Substitutions in a nanobody against a Burkholderia helix-turn-helix protein

A tryptophan, set in a helix and the only one in the site, was the most distinctive residue of the surface studied here. The target was a helix-turn-helix domain-containing protein from the Burkholderia cepacia complex, and the binder was a nanobody. All structures and outcomes came from computational assessment of the interface, and none from experiment.

Target sequence: MSKHHAHTEYFRDGLVVSPSGAELRAIRLSLSLTQPEAAKVVHVDTRTWQKWEGDERGMHPAYLELFLIKTGV

Starting nanobody: EVQLVESGGGLVQPGGSLTLSCAASGFTVSSYLMAWYRQAPGKKRELVAAITTSGEPAYMDSVKGRFTISRDNAKNSVYLQMNSLRAEDTAVYYCARFDPDDVDSESWGQGTLVTVSS

Predicted starting complex, target first:
């Protein structure tokens, strides 16, 4: 529960949390997307996506929400 | 210093229109994912619309066809044109900036209230 905390109180206590790299990888593979293809969906470079999947950087939940909207999940 | 200042909210009748503005400073709006979220009393904050670094918009189904997000890079501003407003659109609307490299990097404005009521 260490998602970030700089949000308003309400959003911080909401249900939207950052995925783990493993969760993100599972979502991407379920859509049969390569890392470059997935990165393109949310307009980030492939290296950024790779950092999210490797847990080097957290994916902000807003990017996950955008990704799911654009891919129809 | 990053700042986001929303304006344009107000009281409007059902079926009416409003344009919300988000003036940004301390960063370039075209370099980030920019979005409008809204929060009605007693509800969770929800995404309304987003605009990517390339200028491509995305919308939640409940507003698609009625709302338009746009960006003016020269004015460093993001807009939400809201048409065919309904009582269900009543909420505080927030402009937000998200950095893909850091889960803690979000920035929010103070919000502007939109009330749709007869």
């Amino acid at each position: 529960m260490s998602k970030h905390h700089a949000h308003t109180e309400y959003f911080r206590d909401g249900l939207v949390v950052s995925p783990s790299g493993a969760e993100l990888r599972a979502i991407r593979l379920s859509l049969s997307l390569t890392q470059p293809e997935a990165a393109k969906v949310v307009h980030v470079d492939t290296r950024t996506w790779q950092k999210w999947e490797g847990d080097e950087r957290g994916m902000h939940p807003a990017y996950l929400e955008l990704f799911l909207i654009k891919t129809g999940v | 210093e990053v700042q986001l200042v929303e304006s344009g909210g107000g009281l409007v009748q059902p079926g009416g229109s409003l344009t919300l503005s988000c003036a940004a400073s301390g960063f370039t709006v075209s370099s980030y994912l920019m979005a409008w979220y809204r929060q009605a009393p007693g509800k969770k904050r929800e995404l309304v619309a987003a605009i990517t670094t390339s200028g491509e918009p995305a919308y939640m189904d409940s507003v698609k066809g009625r709302f338009t997000i746009s960006r003016d890079n020269a004015k460093n501003s993001v807009y939400l044109q809201m048409n065919s407003l309904r009582a269900e659109d009543t909420a505080v609307y927030y402009c937000a900036r998200f950095d893909p490299d850091d889960v803690d990097s979000e920035s929010w404005g103070q919000g502007t209230l939109v009330t749709v009521s007869s």

Numbering ran sequentially along each chain and followed no antibody scheme. Each round altered the parent, meaning the best design so far, and was compared with it.

1. D101Q, in CDR3, ranked level with the starting design. It exchanged a negative charge for a neutral amide, but neither version could be placed reliably on the target, so there were no trustworthy contacts to compare.

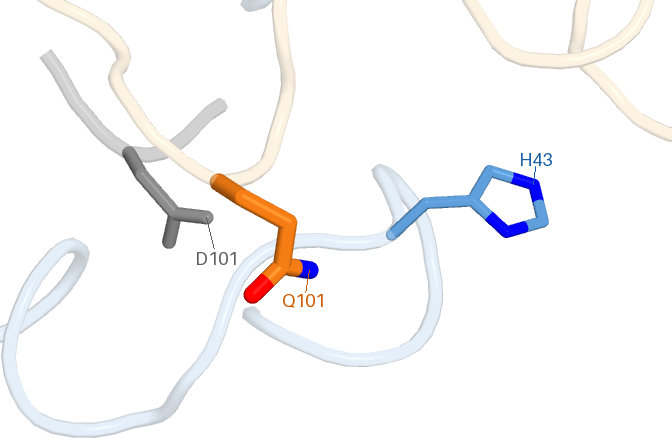
D101Q near target H43, with the old binder laid onto the new pose, the old side chain gray, the new one orange and the target blue. Throughout, dashed lines are the polar contacts of just the one model drawn; the text goes by what most predictions agree on, which may be fewer bonds.

2. P100Y, one position earlier, made no appreciable difference in the prediction. With a large aromatic side chain in place of the rigid proline, the binding mode remained uncertain, and the starting design stayed the parent.

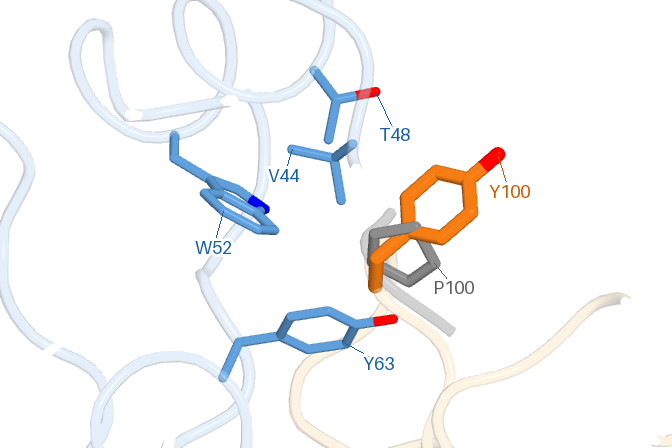
P100Y beside target V44, T48, W52 and Y63.

3. F98I/V103T, both in CDR3, also left the ranking about where it was. One substitution removed an aromatic ring and the other added a hydroxyl, yet the model still settled on no convincing arrangement. Neither was kept.

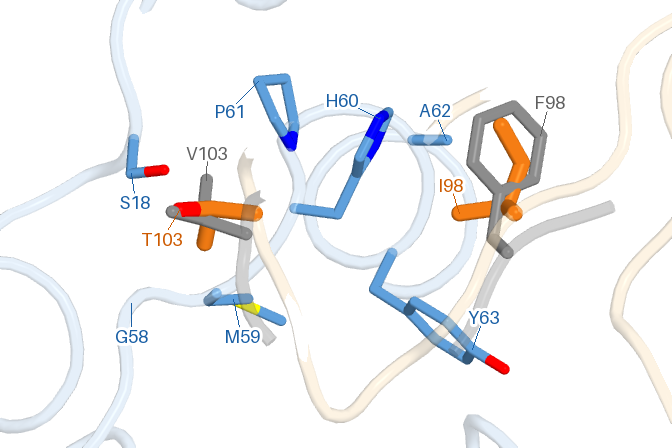
F98I/V103T with target S18 and the stretch from G58 to Y63.

4. P100A came out ahead in the prediction and became the parent. The nanobody now had a credible pose, with A100 resting against target Y63 and its backbone hydrogen-bonded to target W52. Alanine probably freed the loop from proline's constraint without adding the bulk of the tyrosine tried earlier.

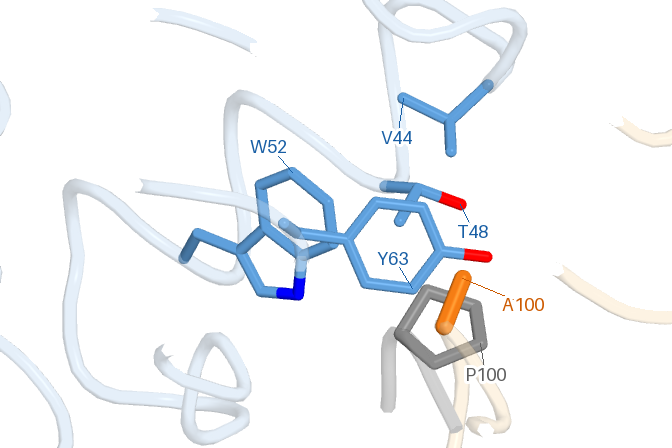
P100A beside target V44, T48, W52 and Y63.

5. A58K, in CDR2, ranked far worse and was dropped. Alanine had only grazed target L66, I69 and K70, and with lysine the pose became unreliable. A long, positive side chain may have been hard to fit beside two hydrophobic residues and another lysine.

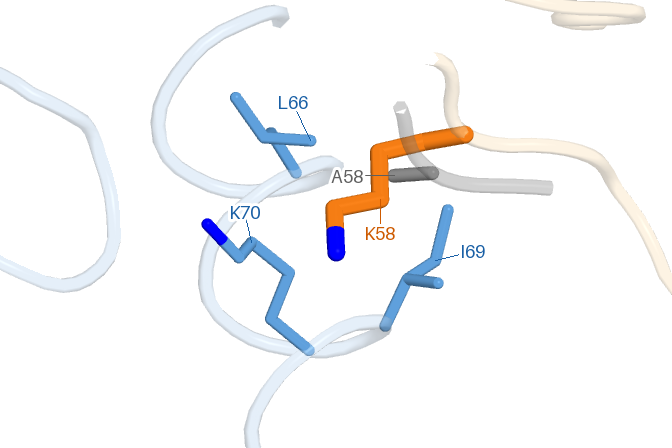
A58K with target L66, I69 and K70.

6. L33R/A100F was much less likely to bind, by the model. In the parent, L33 of CDR1 lay against target A62, Y63 and L66, while A100 met target W52 and Y63. The variant had no dependable placement. A charge on that nonpolar patch, a bulky ring at position 100, or both could have been responsible.

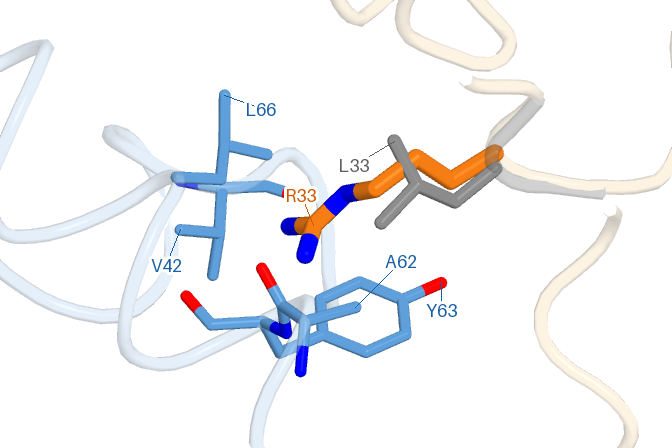
L33R near target V42, A62, Y63 and L66, with the variant laid onto the earlier design's pose.

7. L33F was inferior by the score. Phenylalanine touched target A62, Y63 and L66, just as leucine had. CDR3 gained backbone hydrogen bonds to target Y63 and R57, but binder E56 and D101 lost their packing against target K70 and R57, respectively. The larger ring seemed to shift the fit elsewhere, and leucine stayed.

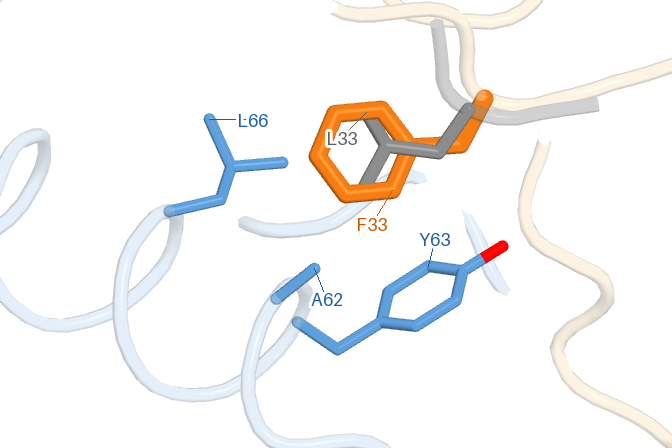
L33F against target A62, Y63 and L66.

8. V103I/S105D, in CDR3, was predicted to improve binding, and both substitutions were carried forward. Valine had contacted G58 and H60 in a target loop, and the longer isoleucine reached M59 as well. Binder position 105 made no consistent contact before or after. Extra hydrophobic packing was a plausible cause, although the two changes were never separated.

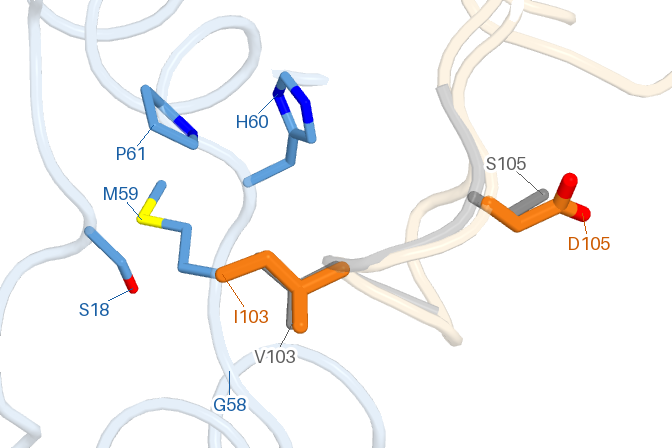
V103I/S105D with target S18, G58, M59, H60 and P61.

9. T52V, in CDR2, roughly tied with the parent and was not adopted. Valine, shaped like threonine but lacking its hydroxyl, still sat against target H43. A hydrogen bond from the backbone of binder P57 to target K70 disappeared at no evident cost.

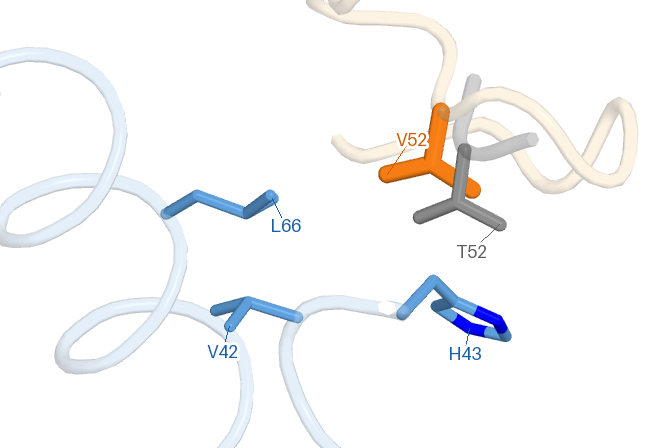
T52V beside target V42, H43 and L66.

10. I103P fell far behind in the prediction. Proline kept the contacts with target G58 and H60 but gave up M59, and the backbone of binder P57 lost its bond to target K70. Since valine had also missed M59, the size of the drop suggested that proline additionally strained CDR3.

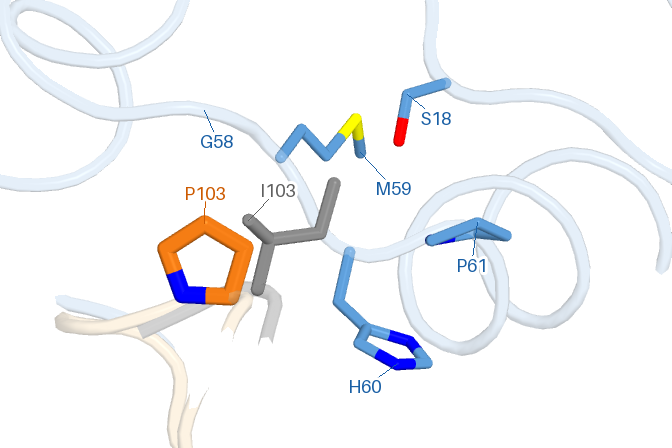
I103P with target S18, G58, M59, H60 and P61.

11. D99S, in CDR3, ranked better and gave the next parent. Aspartate and serine alike only brushed target Y63, but nearby binder D101 gained a backbone hydrogen bond to target R57. The benefit was probably indirect, with a small, neutral side chain letting the loop settle differently.

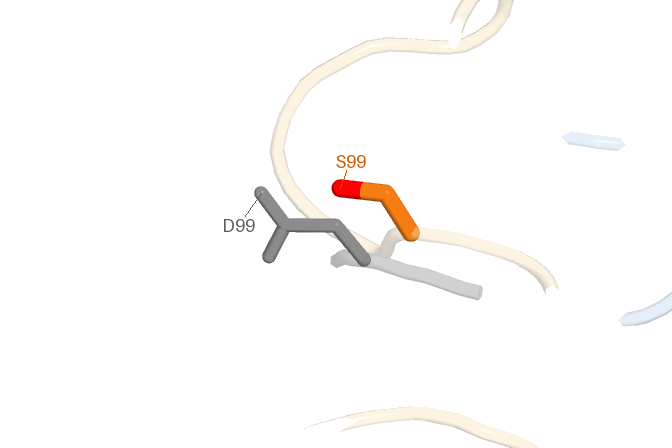
D99S, with no target residue close enough to be drawn.

12. T52V, repeated on this new parent, was again about even by the score. Threonine now touched target H43 and L66, whereas valine touched only H43. Neither the hydroxyl nor the L66 contact appeared decisive, and threonine remained.

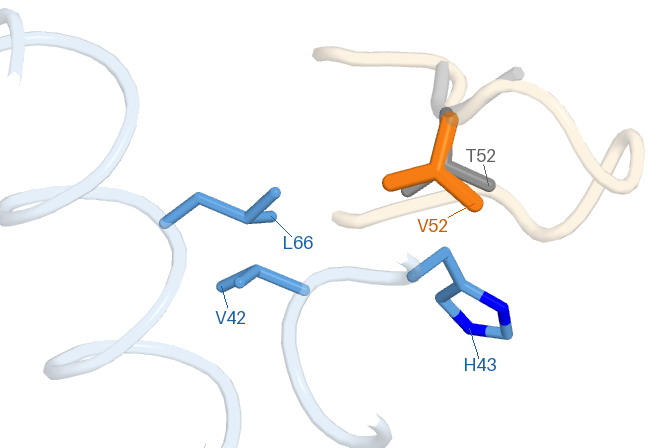
T52V near target V42, H43 and L66.

13. A100V was predicted to impair binding severely. Valine kept the contact with target Y63 and added V44 and T48, but the backbone bond to target W52 vanished, as did that from binder D101 to target R57. Binder I103 also moved off target G58 and onto S18 and P61. The branched side chain apparently displaced the loop, and extra packing did not compensate.

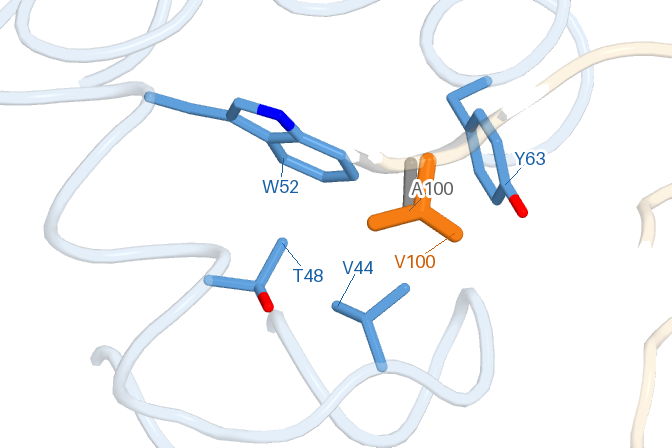
A100V among target V44, T48, W52 and Y63.

14. L33Q ranked far below the parent. Glutamine formed a hydrogen bond to the backbone of target A62 and still met Y63, but leucine's packing against A62 and L66 was gone. A polar bond seemed a poor exchange for covering this hydrophobic helix face.

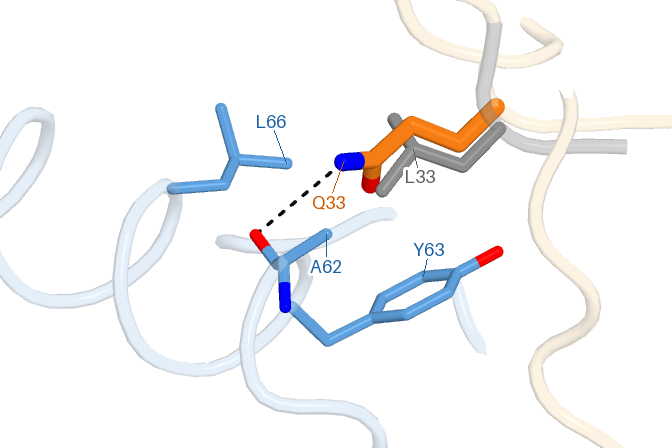
L33Q against target A62, Y63 and L66.

15. S99R made the nanobody less likely to bind, by the model. Like serine, arginine hardly reached target Y63. Binder A100 gained a backbone bond to that tyrosine, but binder D101 lost its packing and salt bridge with target R57. The added positive charge may have disturbed that pairing.

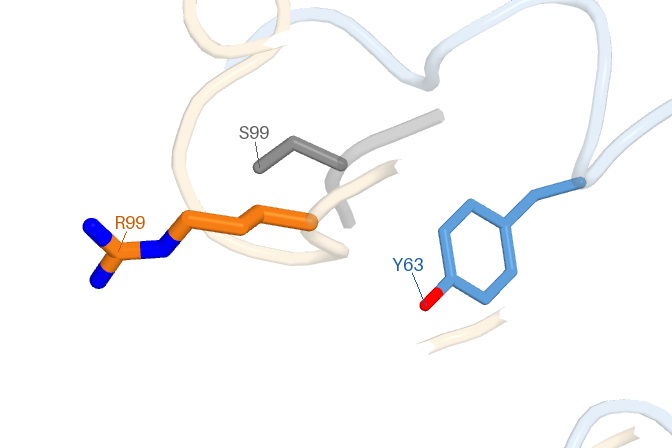
S99R near target Y63.

16. L33N was greatly inferior by the score. Asparagine bonded to the backbone of target V42 and abandoned A62, Y63 and L66. Binder Y37 gained a hydrogen bond to target E65, while binder S54 lost its hold on target H43. As with glutamine, lost hydrophobic packing was the likely cause.

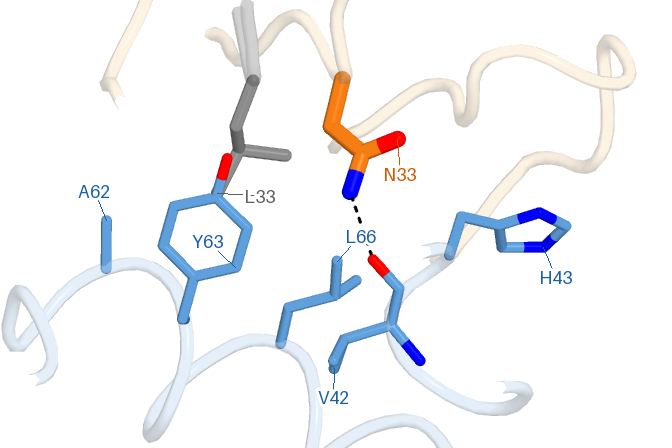
L33N with target V42, H43, A62, Y63 and L66.

17. E56Y, in CDR2, came out behind in the prediction. Glutamate had made a hydrogen bond to target H43 and a salt bridge with K70, whereas tyrosine merely leaned on both. The backbone bond from binder D101 to target R57 also went. Negative charge appeared to suit this spot better than aromatic bulk.

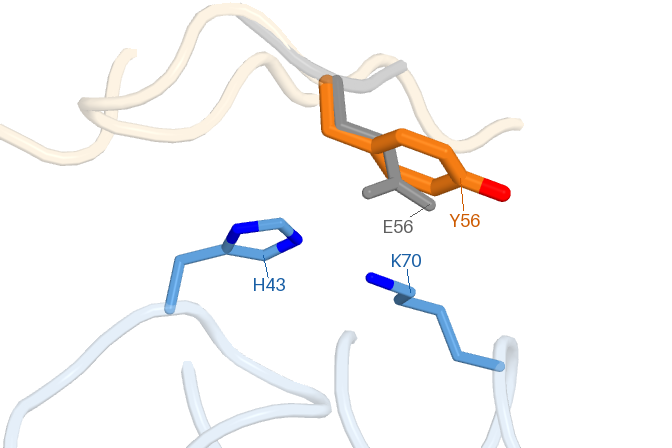
E56Y beside target H43 and K70.

18. T52Q/Y59M, both in CDR2, ranked alongside the parent, which was retained. Glutamine preserved the contacts with target H43 and L66 and added hydrogen bonds to K70 and the V42 backbone. Methionine, like tyrosine, only skimmed target I69. Binder E56 and D101 lost packing against target H43 and R57, respectively, perhaps cancelling any gain.

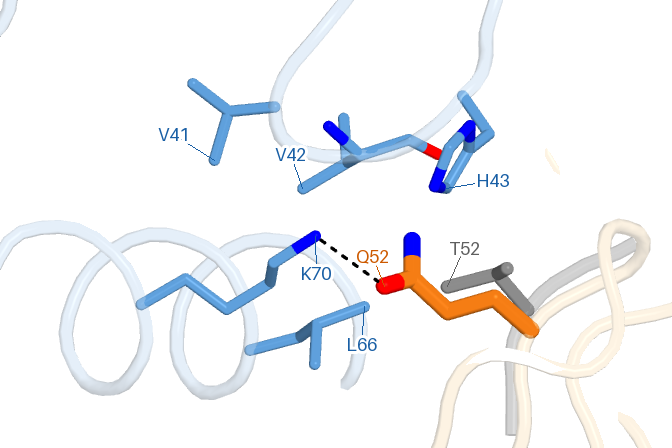
T52Q with target V41, V42, H43, L66 and K70.

19. S54Q, in CDR2, was superior by the score and was kept. Serine had both touched and hydrogen-bonded to target H43. Glutamine retained only the packing, while binder T52 gained a hydrogen bond to that histidine. This exchange of partners did not clearly explain the improvement.

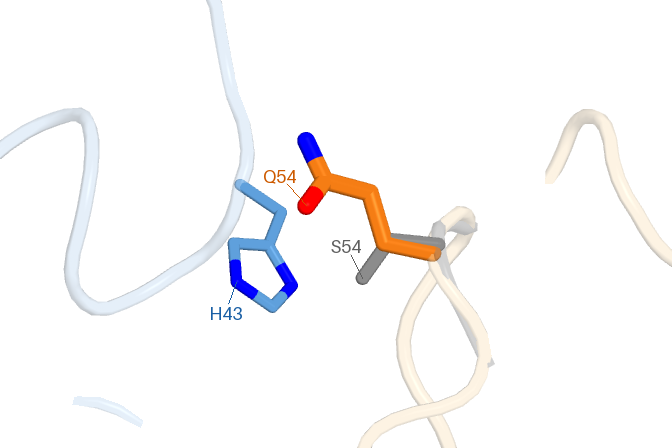
S54Q beside target H43.

The best design overall carried S54Q/D99S/P100A/V103I/S105D. It ranked far better than the start, and its interface was predicted with confidence.

Final nanobody: EVQLVESGGGLVQPGGSLTLSCAASGFTVSSYLMAWYRQAPGKKRELVAAITTQGEPAYMDSVKGRFTISRDNAKNSVYLQMNSLRAEDTAVYYCARFSADDIDDESWGQGTLVTVSS

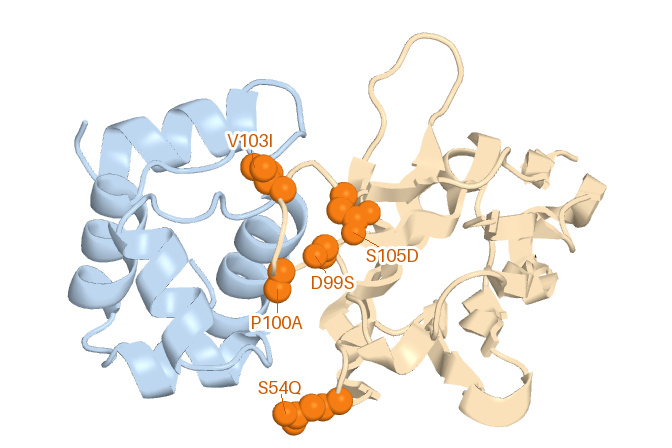
The whole final complex, with the target pale blue, the binder pale orange and the side chains that differ from the start as orange spheres.

Against this target, the predictions favored a medium-sized hydrophobic side chain at binder position 33, where leucine covered target A62, Y63 and L66. In CDR3 they favored alanine at 100, with its backbone bonded to target W52, and a small, neutral serine at 99. Binder D101 paired with target R57, and I103 lay along target G58, M59 and H60. Binder F98 and E106 also met target H60, although neither was varied alone.

In CDR2, the predictions favored an acidic residue at 56 for target K70 and glutamine at 54, which joined binder T52, T53 and E56 around target H43. Position 52 was comparatively tolerant. Framework residues L47 and M60, never substituted, rested on target E65 and I69, respectively.

The model disfavored polar or aromatic replacements at binder position 33, proline or side chains larger than alanine at 100, proline at 103, positive charge at 58 or 99, and tyrosine at 56. New contacts generally did not lift the ranking when they came at the expense of the hydrophobic patch or of the bonds that held CDR3 to target W52 and R57.